# Side chains at the interface of a minibinder and a Zn-ribbon protein

The target was a DUF2116 family Zn-ribbon domain-containing protein from Bacteroidota.

Target sequence: MSDKTKKKLCLACNSEISGRADKKYCSDYCRNAYHNELNKDFNTYIRRVNNVLRRNRRILARFNPKGKSKVRESTLLEEGYNFGFHTNVYNTKKGGKYYFCYDQGFIKLDDGWVALVVRQDYVR

Starting minibinder: GEEEESEELKDYKSLMKQILKNFFGEKYKKKLEKFFKTKEFDKGLELGYKGNMSAFFNVVIKYLFN

Predicted structure:
């Protein structure tokens, strides 16, 4: 049994819509408007993520000028490092993970320490 | 070894998956994981990689909401 009396709302303008059960927009205008707004929001989000990744990289690089260093995780947090963002992750055999923001990365050690590392796969 | 993509493209793909999951949130996680396995995602990803992020995102929107 389907709920044929259930009111549906346009995703873009929240006006009630009627017609096919799979209808999501009251018009092509509203579909385009919804898609355009999501694109604007996403582009804004992308710029913010890129800024976070560049900042993360600068923090790691500042504490790792020689390419191999050990620091407290709390030190990175105090500098504003954002552990929710990385460009890639590499798993180790022991179940650990290397997290990279571009060429700068880290792996968590015991007792709140992290080892800072640098990717050398493009240096020549 | 298993060589599928350039390392640069592989990094970009991993980043875009993370970005999309964070942007749309837990509600869309399962649908996004399915999308990531499609050729539609691969084609869209290439557009974004070449600099057309709007075209890539339109592919994502169509998959999720069309």
């Amino acid at each position: 049994m389907s709920d044929k009396t259930k009111k549906k709302l346009c995703l873009a303008c929240n006006s009630e819509i009627s017609g096919r059960a799979d209808k999501k927009y009251c018009s092509d205008y509203c579909r385009n408007a919804y898609h355009n707004e999501l694109n604007k929001d996403f582009n804004t989000y992308i710029r913010r993520v890129n800024n976070v990744l560049r900042r993360n990289r600068r923090i790691l690089a500042r504490f790792n000028p020689k390419g191999k260093s050990k620091v407290r995780e709390s030190t990175l947090l105090e500098e504003g490092y954002n552990f929710g963002f990385h460009t890639n992750v590499y798993n180790t055999k022991k179940g650990g993970k290397y997290y990279f923001c571009y060429d700068q990365g880290f792996i968590k050690l015991d007792d709140g320490w992290v080892a800072l590392v640098v990717r050398q796969d493009y240096v020549r | 070894g298993e060589e599928e993509e350039s390392e640069e493209l592989k990094d970009y793909k991993s980043l875009m998956k993370q970005i999309l999951k964070n942007f749309f949130g837990e509600k869309y996680k399962k649908k996004l994981e399915k999308f990531f396995k499609t050729k539609e995602f691969d084609k869209g990803l290439e557009l974004g990689y070449k600099g057309n992020m709007s075209a890539f995102f339109n592919v994502v929107i169509k998959y999720l909401f069309n």

All structures and binding effects described here were computed, not measured.

## The helices around target Leu38 and Phe42

The first variant, L20W, enlarged a leucine in the binder's helix 1 that rested against target Phe42. It scored below the starting design, which remained the baseline. Tryptophan still met Phe42, but binder Asn58 lost its hydrogen bond to target Asn39, suggesting that the extra bulk shifted the fit without finding new partners.

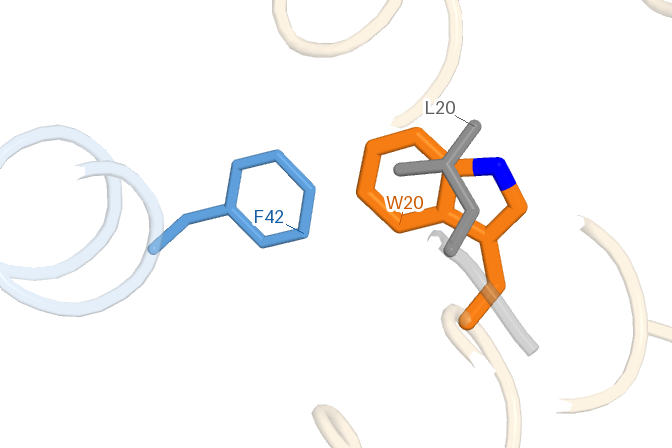
L20W beside target Phe42, with the old side chain gray, the new one orange and target residues blue. Throughout, dashed lines are the polar contacts of just the one model drawn; the discussion ignores those that don't recur across predictions.

Next came I19L, F23R and F65K together. Binder Ile19 had contacted target Phe42, Tyr45, Ile46 and Val49, and binder Phe23 had met target Asp41, Phe42 and Tyr45. In helix 4, binder Phe65 lay against target Tyr34 and Leu38, its backbone hydrogen-bonded to target Lys24. The calculation strongly disfavored the combination and found no reliable binding arrangement. Putting charges on largely nonpolar surfaces may have been costly, though no single substitution could be blamed.

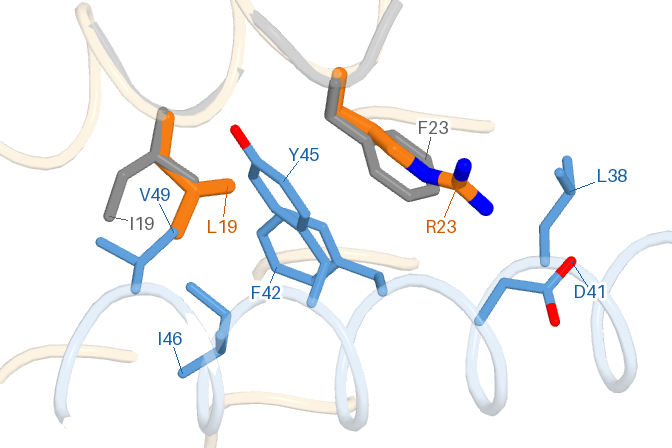
I19L and F23R, overlaid on the baseline pose, with target Leu38, Asp41, Phe42, Tyr45, Ile46 and Val49.

I61F replaced a helix 4 isoleucine that touched target His35 and Leu38. It was predicted to stabilize the complex and became the baseline. The ring kept both partners and reached target Tyr34. Binder Met16, Phe23 and Phe57 also gained contacts with target Ile46, Leu38 and His35, respectively. This broader packing apparently outweighed losing the hydrogen bond from binder Asn58 to target Asn39.

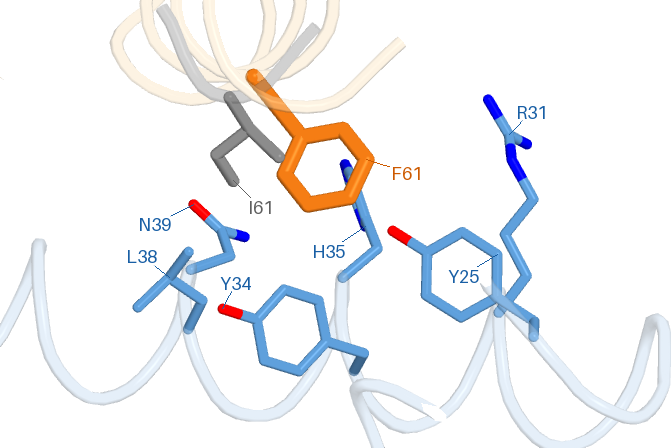
I61F among target Tyr25, Arg31, Tyr34, His35, Leu38 and Asn39.

L20V and F57W were then combined with the reversal F61I. Binder Leu20 had touched target Phe42, binder Phe57 had spanned target His35, Leu38, Asn39 and Phe42, and binder Phe61 had covered target Tyr34, His35 and Leu38. The variant scored far below the baseline and could not be placed with confidence. Resizing these side chains together probably spoiled their fit.

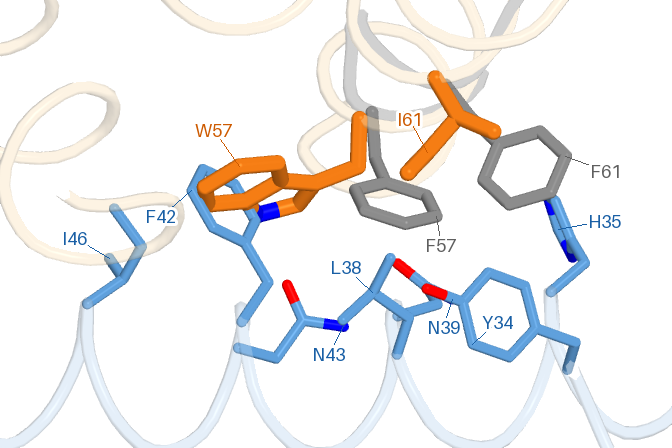
F57W and F61I, overlaid on the baseline pose, near target Tyr34, His35, Leu38, Asn39 and Phe42.

Another variant joined M16L, F57T and F65W. Binder Met16 had met target Ile46, while binder Phe57 lay along the target helix from His35 to Phe42 and binder Phe65 touched target Tyr34 and Leu38. The set was predicted to destabilize the complex greatly, leaving no dependable pose. Trading a broad ring for small threonine was one plausible cause, but it was not tested alone.

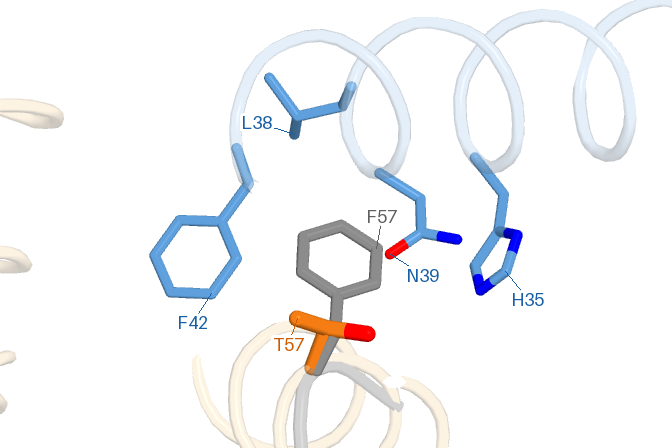
F57T, overlaid on the baseline pose, with target His35, Leu38, Asn39 and Phe42.

F24H altered a helix 1 phenylalanine that only grazed target Leu38. It scored far below the baseline, with no convincing docked structure. So faint a contact did not explain the loss; the nonpolar ring may instead have supported the binder's own fold.

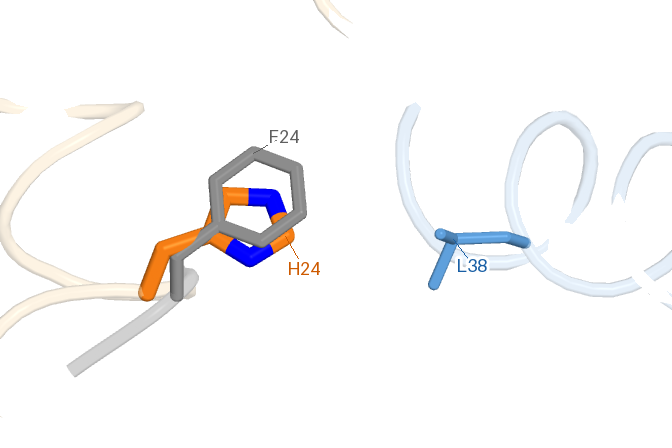
F24H, overlaid on the baseline pose, beside target Leu38.

S14N, L20W and F23R all fell in helix 1. Binder Ser14 had brushed target Thr87 and Asn88, binder Leu20 had met target Phe42, and binder Phe23 had contacted target Leu38, Asp41, Phe42 and Tyr45. The calculation strongly disfavored this variant, and its placement was uncertain. L20W had already been unfavorable alone, and losing the ring at position 23 may have added to the cost.

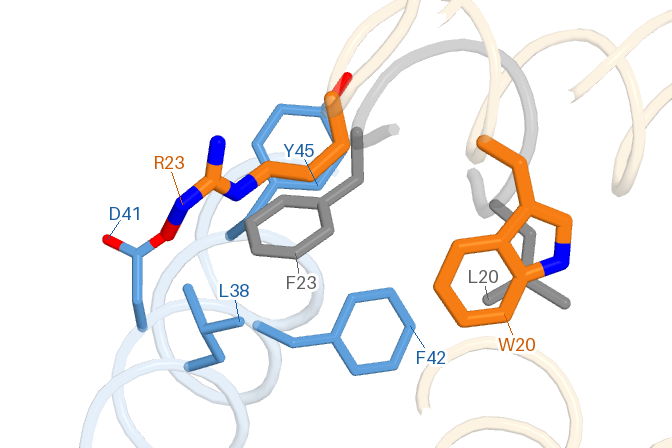
F23R and L20W with target Leu38, Asp41, Phe42 and Tyr45.

F57Y added just a hydroxyl to the binder ring lying against target His35, Leu38, Asn39 and Phe42. It was predicted to destabilize the complex severely, and no trustworthy pose emerged. The site may have lacked either room or a hydrogen-bond partner for that group.

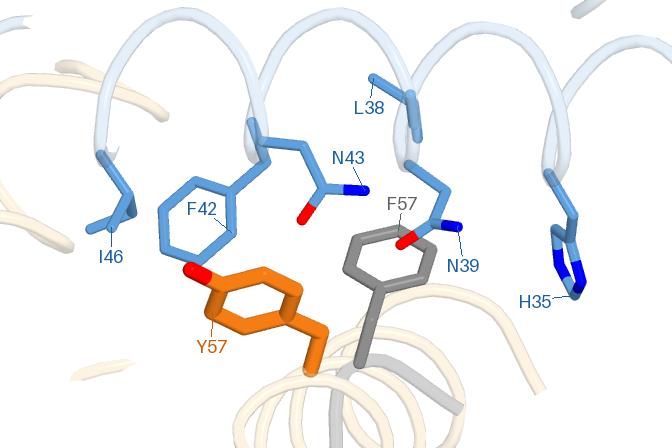
F57Y among target His35, Leu38, Asn39, Phe42, Asn43 and Ile46.

## The polar rim and the supporting helices

S14N returned alongside N22R and S54N. Binder Ser14 had lightly touched target Thr87 and Asn88, binder Asn22 had rested on target Tyr45, and binder Ser54 in helix 4 had scarcely reached target Asn39. The variant scored above the baseline, and all three substitutions were carried forward.

Binder Arg22 retained target Tyr45, reached target Phe85 and hydrogen-bonded to the backbone of target Gly84. Binder Asn54 formed hydrogen bonds to target Asn39 and Asn43, while binder Asn14 remained a marginal contact. Longer polar side chains probably bridged gaps, although their separate contributions were unresolved.

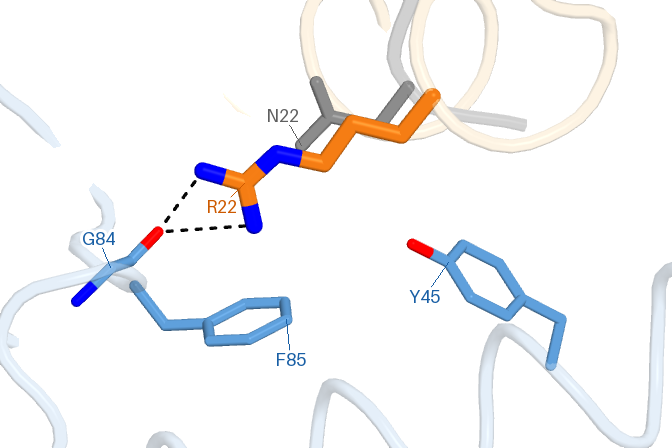
N22R with target Tyr45, Gly84 and Phe85.

L47A trimmed a leucine in binder helix 3 that had no persistent target contact. It scored about level with the baseline and was not kept. Alanine likewise stayed clear of the target.

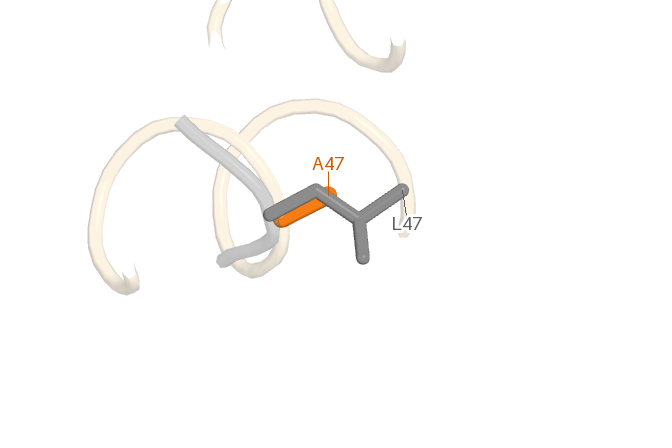
L47A, with no target residue near enough to show.

E7S shortened a helix 1 glutamate that formed a salt bridge with target Arg119 but also pressed against negatively charged target Asp121. The calculation neither favored nor disfavored it, so glutamate stayed. Serine hardly reached either residue, suggesting that the lost attraction and relieved repulsion roughly canceled.

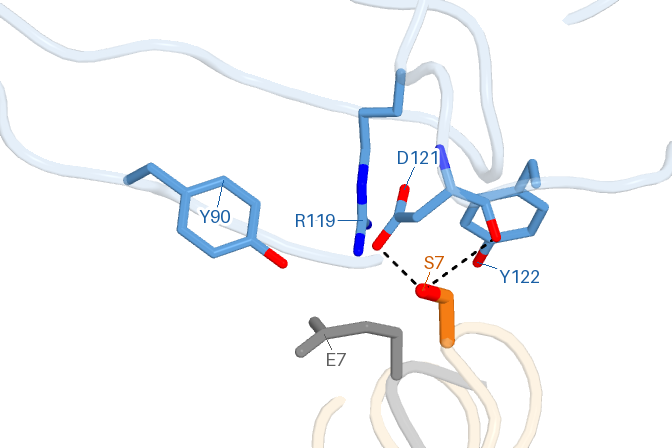
E7S near target Tyr90, Arg119, Asp121 and Tyr122.

F35L changed a residue in binder helix 2 with no lasting target contact. Predicted stability was essentially unchanged, and the baseline stood. Leucine made no steady contact either. Small shifts elsewhere may have balanced out, including a hydrogen bond gained from binder Asp11 to target Tyr122 and another lost from binder Asn54 to target Asn43.

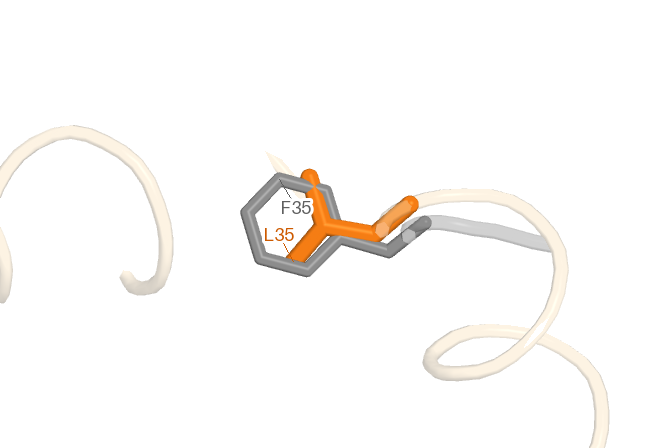
F35L, with no target residue within drawing distance.

M53K put a charge in place of a helix 4 methionine that leaned on target Phe42 and Ile46. The calculation favored it, and it became the baseline. Lysine itself had no consistent target contact. Elsewhere, binder Asp11 gained a hydrogen bond to target Tyr122, and binder Asn14 bonded to the backbone of target Thr87 and settled against target Asn88. Hydrogen bonds from binder Asn54 to target Asn43 and from the binder's Asn66 backbone to target Lys24 disappeared. The binder may have reseated itself, but the local contacts did not explain the gain.

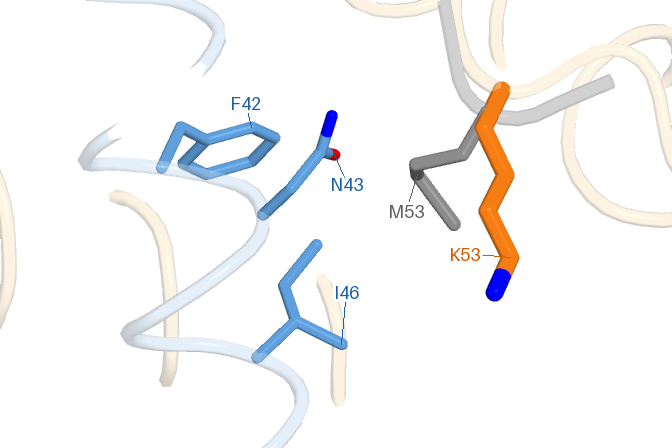
M53K near target Phe42, Asn43 and Ile46.

D11F replaced a helix 1 aspartate that touched target Thr87, hydrogen-bonded to target Asn88 and Tyr122, and formed a salt bridge with target Arg119. It scored below the baseline. The ring lay against Arg119 and Tyr122 but could not reproduce those polar bonds, a likely reason for the drop. Binder Glu7 also lost its salt bridge, and binder Glu8 lost its packing against target Tyr122 and its hydrogen bond to the target's Val123 backbone.

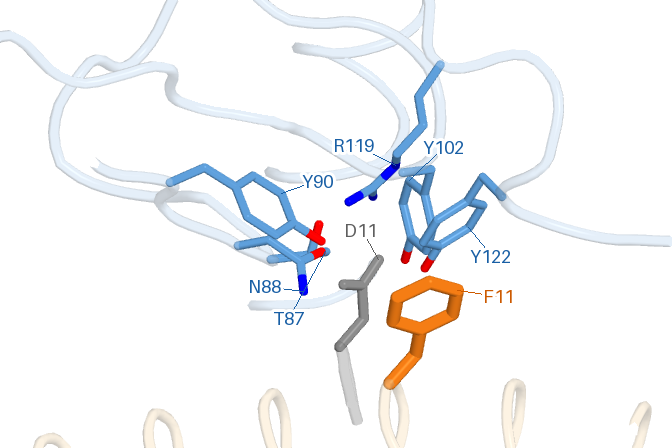
D11F among target Thr87, Asn88, Tyr90, Tyr102, Arg119 and Tyr122.

## The rings beside target Leu38

F23M exchanged the helix 1 ring contacting target Leu38, Asp41, Phe42 and Tyr45 for a flexible chain. It was predicted to destabilize the complex. Methionine lost Leu38 while keeping the other partners, and binder Asn14 switched its hydrogen bond from target Thr87 to Asn88. The broad ring probably covered this patch more fully.

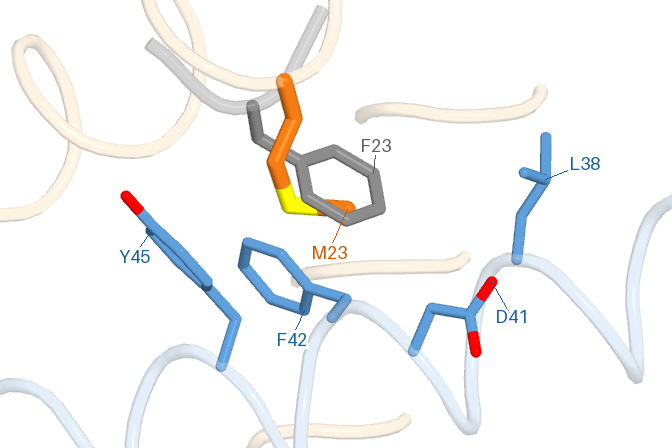
F23M with target Leu38, Asp41, Phe42 and Tyr45.

F65I removed the ring at the end of helix 4 that touched target Tyr34 and Leu38. It scored on a par with the baseline and was not adopted. Isoleucine kept Tyr34 and lost Leu38, while its backbone gained a hydrogen bond to target Lys24 that may have compensated.

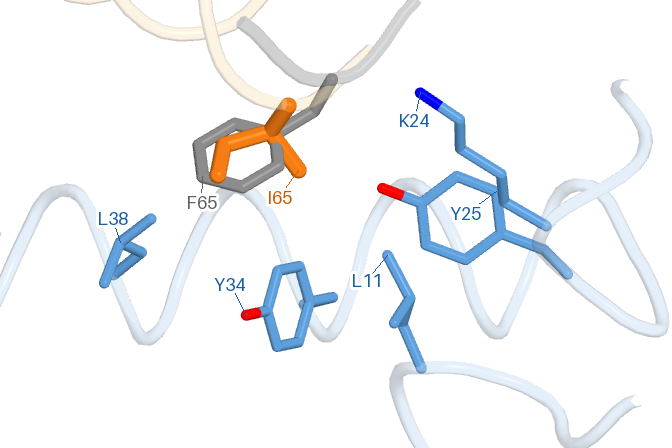
F65I near target Leu11, Lys24, Tyr25, Tyr34 and Leu38.

F24Y added a hydroxyl to binder Phe24, which by now sat against target Leu38. The calculation strongly disfavored it and yielded no reliable pose. As with histidine, a more polar ring may have been poorly suited to the packing at this position.

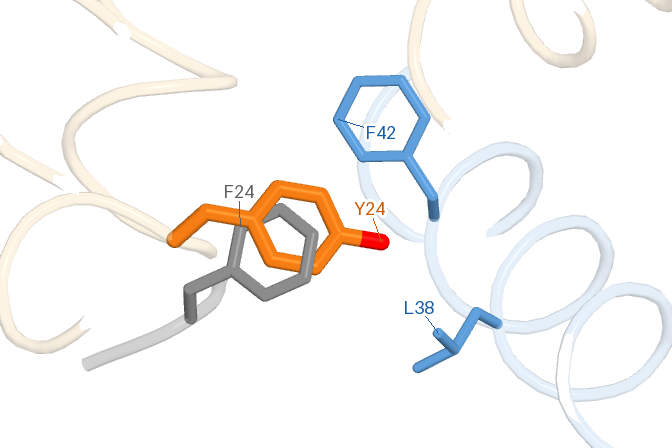
F24Y, overlaid on the baseline pose, with target Leu38 and Phe42.

## The whole interface

The best design carried S14N, N22R, M53K, S54N and I61F. It scored far above the starting design, with a confidently predicted interface.

Final sequence: GEEEESEELKDYKNLMKQILKRFFGEKYKKKLEKFFKTKEFDKGLELGYKGNKNAFFNVVFKYLFN

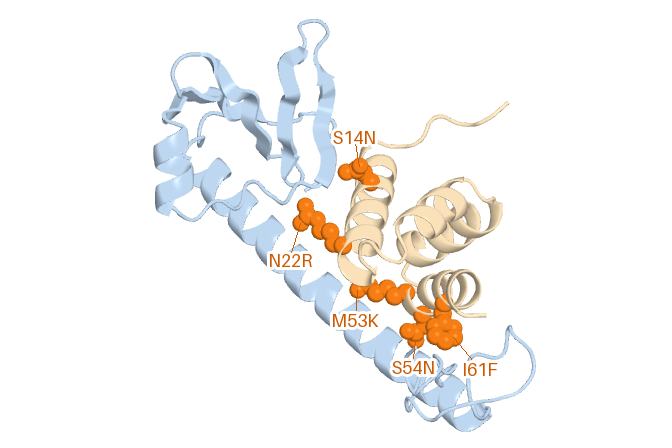
The final complex, with the target pale blue, the binder pale orange and side chains differing from the start as orange spheres.

The predictions favored a closely fitted nonpolar surface against the target helices around Leu38 and Phe42. On the binder, that meant Ile19 and Leu20 with phenylalanines at 23, 24, 57 and 61, although position 19 was never varied alone. Position 65 accepted either phenylalanine or isoleucine.

Around that core, the calculation favored polar binder residues: Asp11 facing target Asn88, Arg119 and Tyr122, the jointly introduced Asn14, Arg22 and Asn54, and lysine over methionine at 53. The changes to avoid, by these predictions, were more polar rings at binder positions 24 and 57, tryptophan at 20, loss of the ring at 23, and a nonpolar ring in place of Asp11.